# Substitutions in a nanobody designed against dihydrodipicolinate reductase

Target, dihydrodipicolinate reductase: MKNAFVGGLLAIMSAAPAAAQDYRPVTDKAEFLSLLAGKNLSNRLYAVNLAVSPDGTIAGTGAGWDITGTWSWQDGFFCREMSWGGDPIPYNCQLVEVAGNDMRFTIDQGAGDSASFRLR

Starting nanobody, numbered sequentially rather than by an antibody scheme: DVQLVESGGGLVQAGGSLRLSCAASGFTISDAHVYWGRQAPGKGREWVSGINGDDGSKAYASSVKGRFTISRDNAKNTLYLQMNNLKPEDTALYYCAKGEIRDYLPYLYWGQGTQVTVSS

Co-folded model of the target and the binder:
Amino acid sequence: MKNAFVGGLLAIMSAAPAAAQDYRPVTDKAEFLSLLAGKNLSNRLYAVNLAVSPDGTIAGTGAGWDITGTWSWQDGFFCREMSWGGDPIPYNCQLVEVAGNDMRFTIDQGAGDSASFRLR
Amino acid sequence: DVQLVESGGGLVQAGGSLRLSCAASGFTISDAHVYWGRQAPGKGREWVSGINGDDGSKAYASSVKGRFTISRDNAKNTLYLQMNNLKPEDTALYYCAKGEIRDYLPYLYWGQGTQVTVSS
């Protein structure tokens, strides 16, 4: 275990309490794309702003550095591989959940840690 | 164990300068993604500036560009934030952080923070 529980704190801090408590799964690709239409994924703590495009690309910035990547929808999961400032974030399939304008991605098909974003 | 210890905060008049230091142990600062963040009273923590561990490039939040300069001293394993032309809205608890990609997610390790108070 690393020295900080940043992942656990991110899961708690990533959601406004009311919005986070109403999360529901998004397992349909068309619904996922509809929720994203015209919006980016934003996280202030990491200074992240990502465009997840219907063509299977991810592009944006985090903490002032480029994020690039690709994604696909497989068996109800968001599967992606990315680079952040040149560092690889390896391929992983994630459960997508939504609560209002908040979207949560949980690694290992929902079994692992989460990252949350505001749809803006 | 990763440790980050901030120092150099204090009370300063608007228009003044301070230099913050972050002594790092448990990792080599020249190899790491390192950041400054801050948390103003009653607000969430926000990213301020960072150095990319792979290529040494520097980035700044728009609110501090031209006034703040991030640097590091690899021999002392220390990160710095030179803050010039300080404004009352820069009043915050300032944290340094180490970034790390682990288990398919980015994580941040934070220090305890050093208080900066800018009087008008």

All structures and changes in binding described here were predicted by a computational model, not observed in experiments.

## Round 1: Y107F

Y107F, in the binder's CDR3, was predicted to be deleterious relative to the starting design, which remained the reference. Y107 had packed against target V6 and G7 and formed a hydrogen bond to target D113. The variant could not be placed on the target with confidence, so its contacts were unknown. Phenylalanine keeps the ring and lacks only the hydroxyl, suggesting that the bond to D113 mattered.

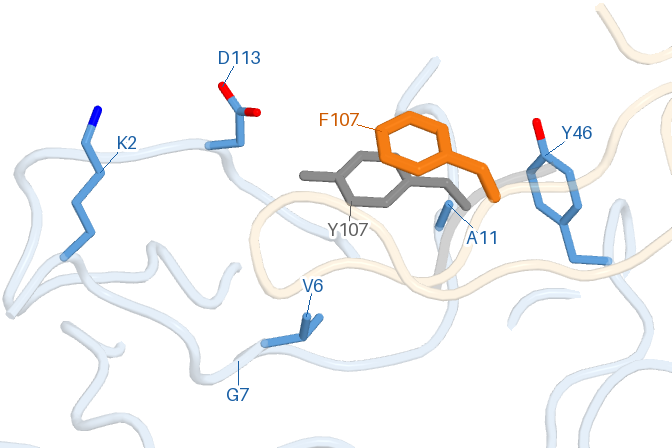
Y107F near target V6, G7 and D113, with the old side chain in gray, the new one in orange and target residues in blue. Here and below, any dashes link polar atoms that lie close in one sampled model; a bond that most other predictions lack is treated as absent in the text.

## Round 2: G50I

The CDR2 substitution G50I was predicted to be deleterious and was dropped. Binder G50 had only grazed target W65, and isoleucine gave no reliable pose. A branched side chain may have crowded the area where binder Y35 and N52 already lay against that tryptophan.

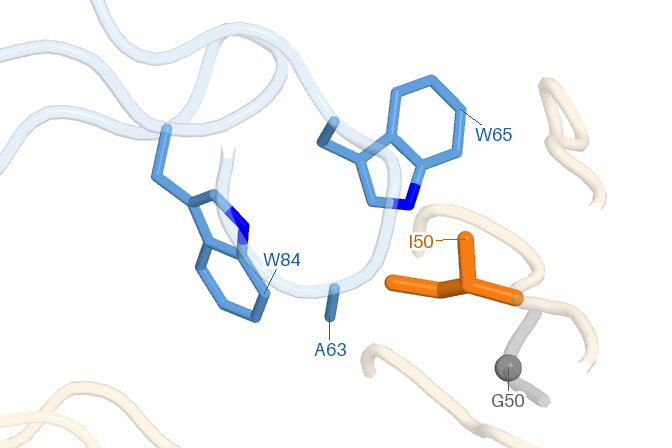
G50I with target A63, W65 and W84.

## Round 3: I101K

For I101K in CDR3, the predicted effect was deleterious, and the reference stood. Binder I101 had rested against target W84, D87 and I89, whereas the lysine variant had no dependable placement. Although lysine could in principle pair with D87, its charge probably suited the nonpolar W84 and I89 poorly.

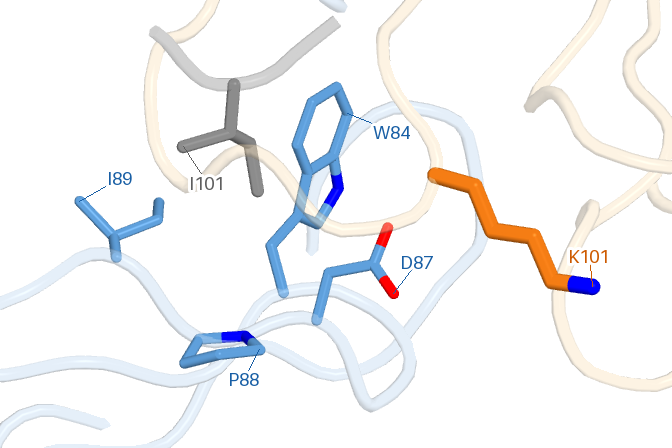
I101K laid onto the reference pose, beside target W84, D87 and I89.

## Round 4: Y107M

Y107M in CDR3 was predicted to be deleterious and was not kept. The modelled complex was too uncertain to show what replaced the tyrosine's contacts with target V6, G7 and D113. Methionine is hydrophobic but has neither a rigid ring nor a hydroxyl, so nonpolar bulk alone seemed insufficient.

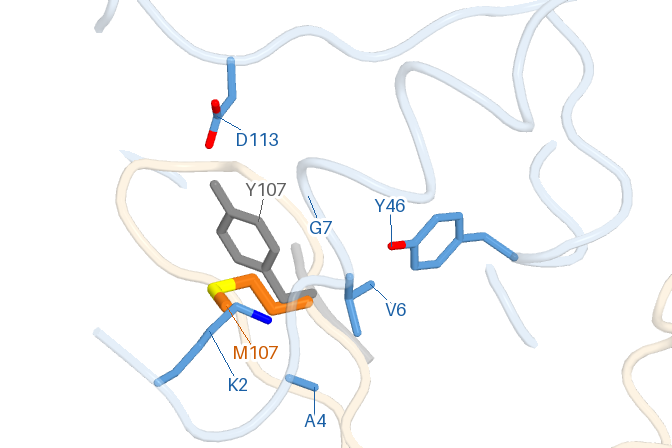
Y107M laid onto the reference pose, beside target V6, G7 and D113.

## Round 5: L105S

The prediction for L105S in CDR3 was neutral, leaving the reference unchanged. Leucine had packed against target I107 and D113, while the smaller serine only brushed I107. Elsewhere, binder W47, I101 and Y104 lost their packing with target A47, D87 and I107, respectively, and binder W110 gained a contact with target Y46. The contacts did not clearly explain why these losses were tolerated.

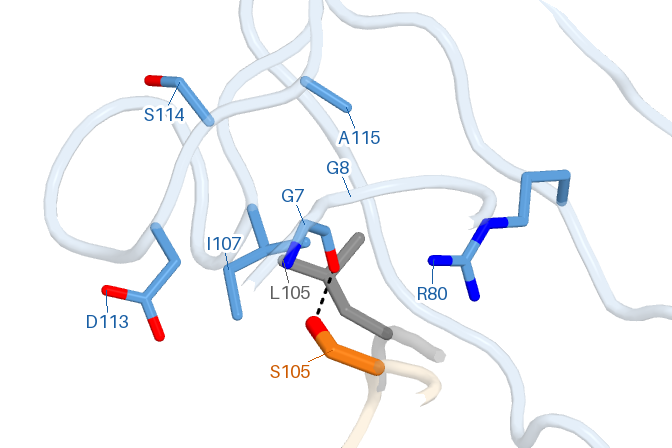
L105S with target R80, I107 and D113.

## Round 6: L108R

L108R in CDR3 was predicted to be deleterious, so leucine stayed. Binder L108 had lain against target Y46, and no trustworthy pose emerged with arginine. A compact hydrophobic side chain probably suited this aromatic surface better than a long, charged one.

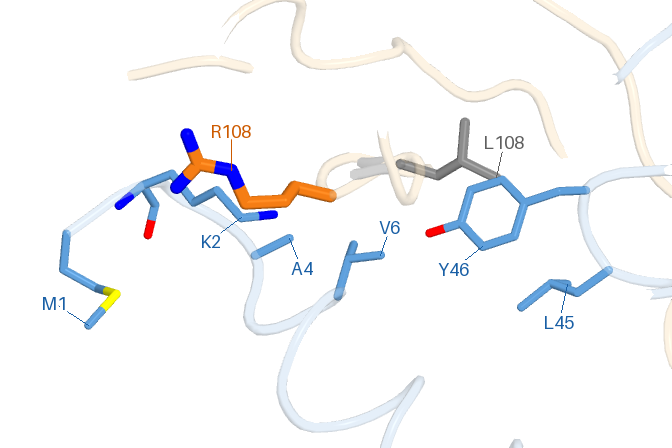
L108R laid onto the reference pose, near target V6, L45 and Y46.

## Round 7: R102E and Y107F

Together, the CDR3 substitutions R102E and Y107F were predicted to be deleterious, and neither was retained. Binder R102 had made no consistent target contact, while Y107 had supplied the hydrogen bond to target D113. The variant's placement was uncertain. Y107F alone had been unfavorable in round 1 and could account for the result, leaving the effect of the charge reversal unresolved.

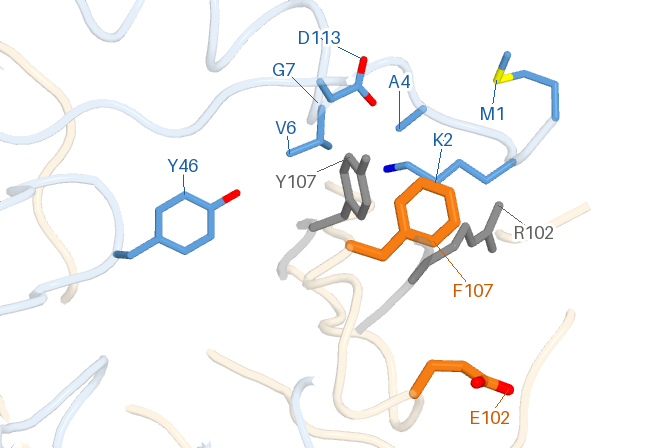
R102E and Y107F laid onto the reference pose, near target K2, V6, G7 and D113.

## Round 8: Y107H

With Y107H in CDR3, the predicted change was deleterious, and tyrosine remained. No reliable pose showed whether histidine preserved the contacts with target V6, G7 and D113. Histidine is aromatic and can donate a hydrogen bond, but it is shorter. Alongside the phenylalanine and methionine results, this suggested that the position needed a donor with tyrosine's reach.

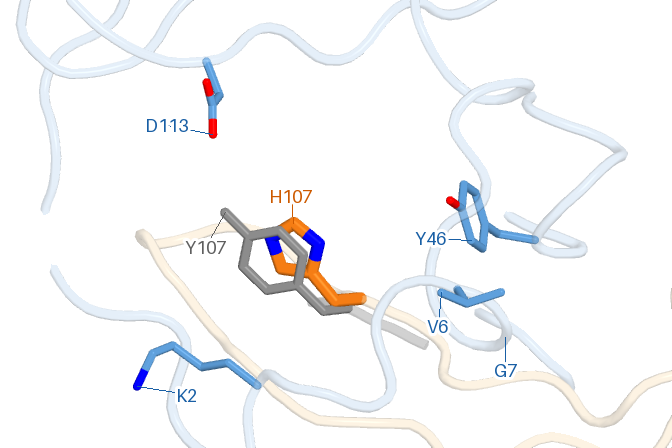
Y107H with target V6, G7 and D113.

## Round 9: N52F and P106W

Combining N52F in CDR2 with P106W in CDR3 was predicted to be deleterious, and both were discarded. Binder N52 had packed against target W65 and hydrogen-bonded to the backbone of target G85. Binder P106 had touched target W84 and bonded through its own backbone to target Y46.

The variant could not be positioned reliably. Phenylalanine removed a polar amide, and tryptophan replaced a loop-stiffening proline with a much larger group. Either could have been responsible.

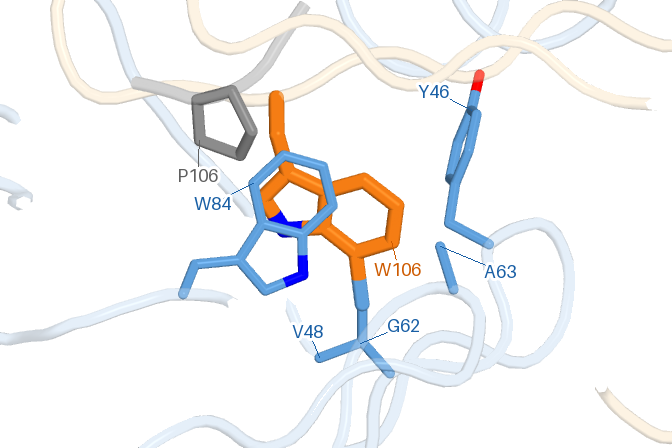
P106W with target Y46, A63 and W84.

## Round 10: D54H and D103G

D54H in CDR2 and D103G in CDR3 were jointly predicted to be beneficial, and the variant became the reference. Binder D54 had placed a negative charge close to target D87. Histidine instead packed against target G86 and D87, hydrogen-bonding to D87 and to the backbone of G86. Binder position 103 stayed peripheral, grazing target I107 as aspartate and target P90 as glycine.

Relief of charge repulsion and a more flexible CDR3 were both plausible explanations, but this round could not separate them.

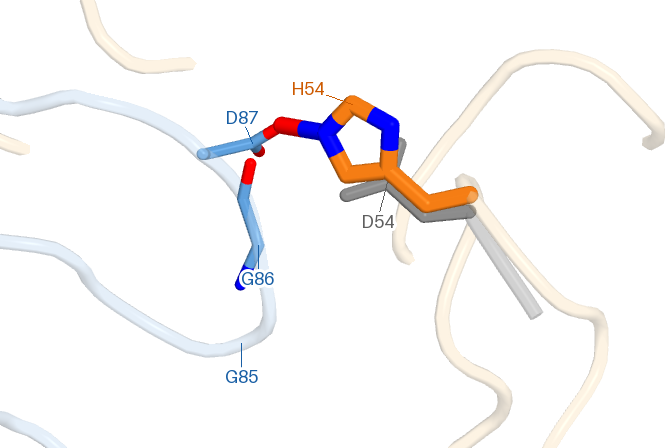
D54H with target G85, G86 and D87.

## Round 11: H54D

The CDR2 reversion H54D was predicted to be neutral, and the reference kept H54. The histidine's contacts with target G86 and D87 gave way to the earlier proximity of like charges. Binder H33, Y35 and I101 lost packing with target W84, while hydrogen bonds appeared between binder S57 and target W65 and between the binder's P106 backbone and target Y46.

This variant differed from the start only by D103G, so the glycine probably supplied much of the previous gain. Its minimal target contact did not explain how.

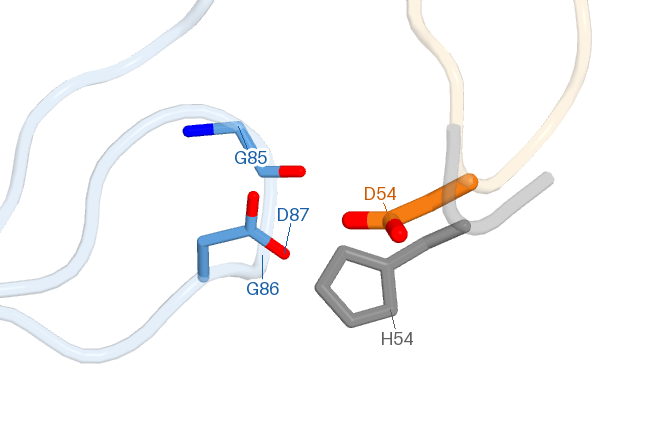
H54D with target G85, G86 and D87.

## Round 12: Y109W

At the end of CDR3, Y109W had a neutral predicted effect and was not adopted. Tyrosine had packed against target N3 and F5 in the reference, whereas tryptophan lay against target A4. One aromatic contact with the target's N-terminal segment apparently served about as well as another.

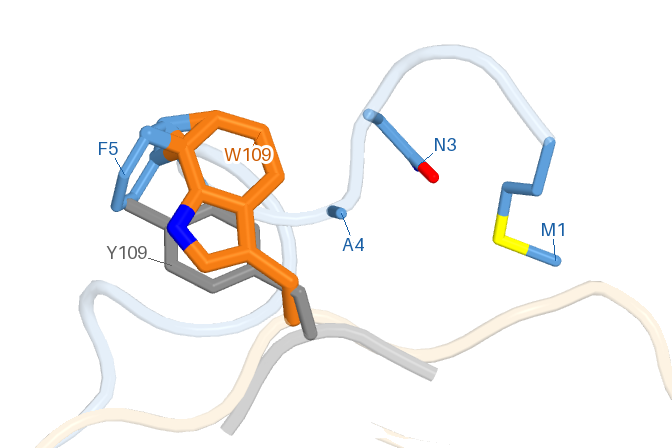
Y109W with target N3, A4 and F5.

## Round 13: G53R

G53R in CDR2 was predicted to be beneficial and joined the reference. Glycine had made no persistent target contact, but arginine formed a salt bridge with target D87. Binder H33 and I101 lost their packing against target W84. Pairing a long, positive side chain with the acidic loop residue appeared to outweigh that loss.

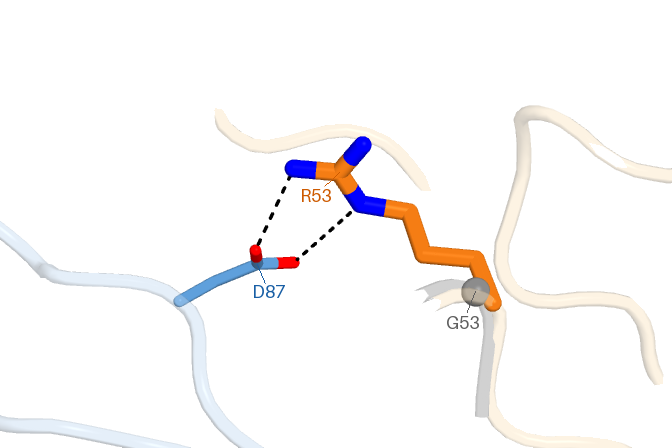
G53R with target D87.

## Round 14: H33S

In CDR1, H33S was predicted to be beneficial and was carried forward. Histidine had hydrogen-bonded to target D87, which serine scarcely reached, so the contacts alone did not explain the gain. With binder R53 and H54 already engaging D87, a smaller neighbor may have eased crowding.

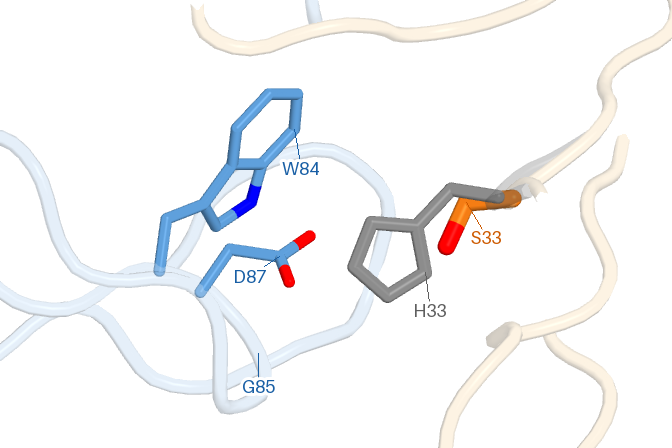
H33S with target W84, G85 and D87.

## Round 15: Y107F

On the updated reference, Y107F in CDR3 was predicted to be deleterious and was rejected. Binder Y107 by now packed against target L10 and I12 while still bonding to target D113. Phenylalanine lay against target F5 instead, and the pose shifted. The tyrosine's packing partners had changed since round 1, but its hydrogen bond had persisted, supporting the inference that the hydroxyl helped anchor the loop.

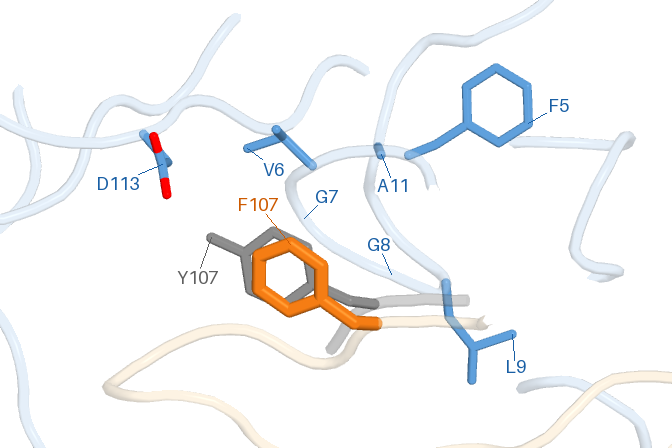
Y107F with target F5, A11 and D113.

## Round 16: S57I

The prediction for S57I in CDR2 was deleterious, so serine stayed. Binder S57 had formed a hydrogen bond with target W65, whereas isoleucine made only glancing contact with it. The substitution seemed to give up a polar interaction without gaining useful hydrophobic packing.

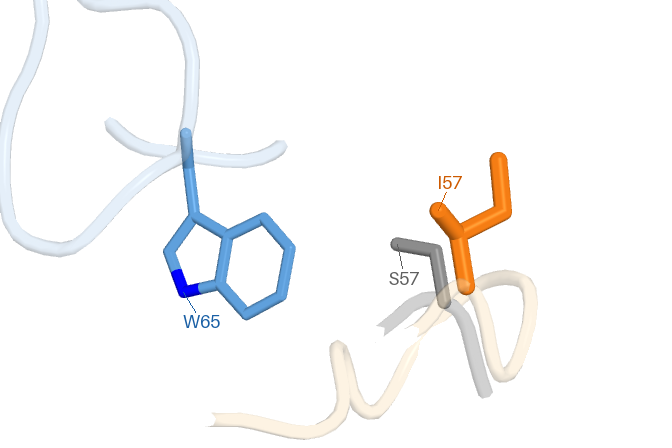
S57I with target W65.

## Round 17: R102E

On its own, R102E in CDR3 was predicted to be neutral, and the reference kept arginine. Binder R102 had come to rest against target L10, while glutamate formed a salt bridge with target K2. The two interactions may have been of similar value, so a new salt bridge did not guarantee a predicted gain.

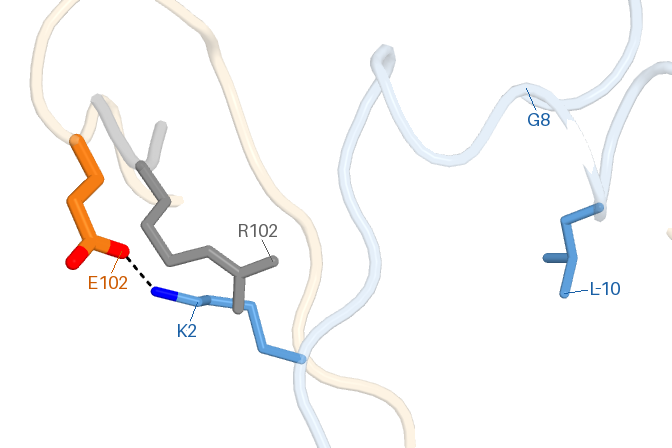
R102E with target K2, G8 and L10.

## Final design

The best design was the reference from round 14, carrying H33S, G53R, D54H and D103G. It was predicted to be far better than the start, with moderate confidence in the modelled interface.

Final nanobody: DVQLVESGGGLVQAGGSLRLSCAASGFTISDASVYWGRQAPGKGREWVSGINRHDGSKAYASSVKGRFTISRDNAKNTLYLQMNNLKPEDTALYYCAKGEIRGYLPYLYWGQGTQVTVSS

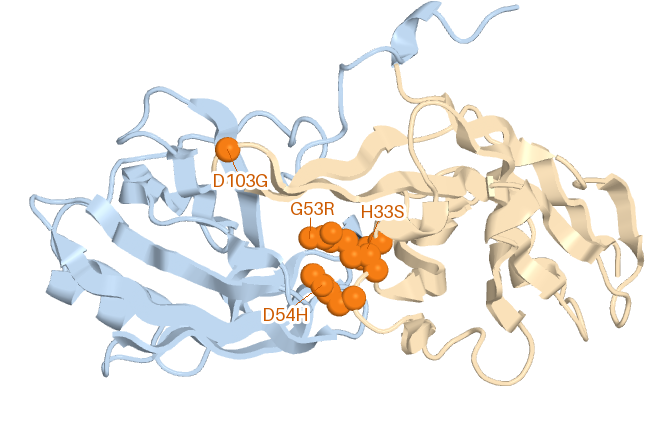
The whole final complex, with the target in pale blue, the binder in pale orange and side chains that differ from the start as orange spheres.

## What the target wanted from a binder

The predictions favored a largely hydrophobic CDR3 with a well-placed polar anchor. Binder Y107, bonded to target D113, was preferred over phenylalanine, methionine and histidine. Binder I101, against target I89, and L108, against target Y46, fared better than positively charged replacements. Binder Y104 and P106 also contributed packing, as did Y35, A59 and the framework residues R45, W47 and W110, though none was substituted alone.

Around target D87, the predictions favored arginine at binder position 53 and a small serine at 33, with little preference between histidine and aspartate at 54. Around target W65, they favored glycine at binder position 50 and a hydrogen-bonding serine at 57. Glycine appeared preferable to aspartate at binder position 103, while 102, 105 and 109 tolerated the single substitutions tried.

The binder changes to avoid, according to the predictions, were removing the Y107 hydroxyl, putting positive charge at 101 or 108, adding branched bulk at 50 or 57, and introducing large aromatics at 52 and 106 together.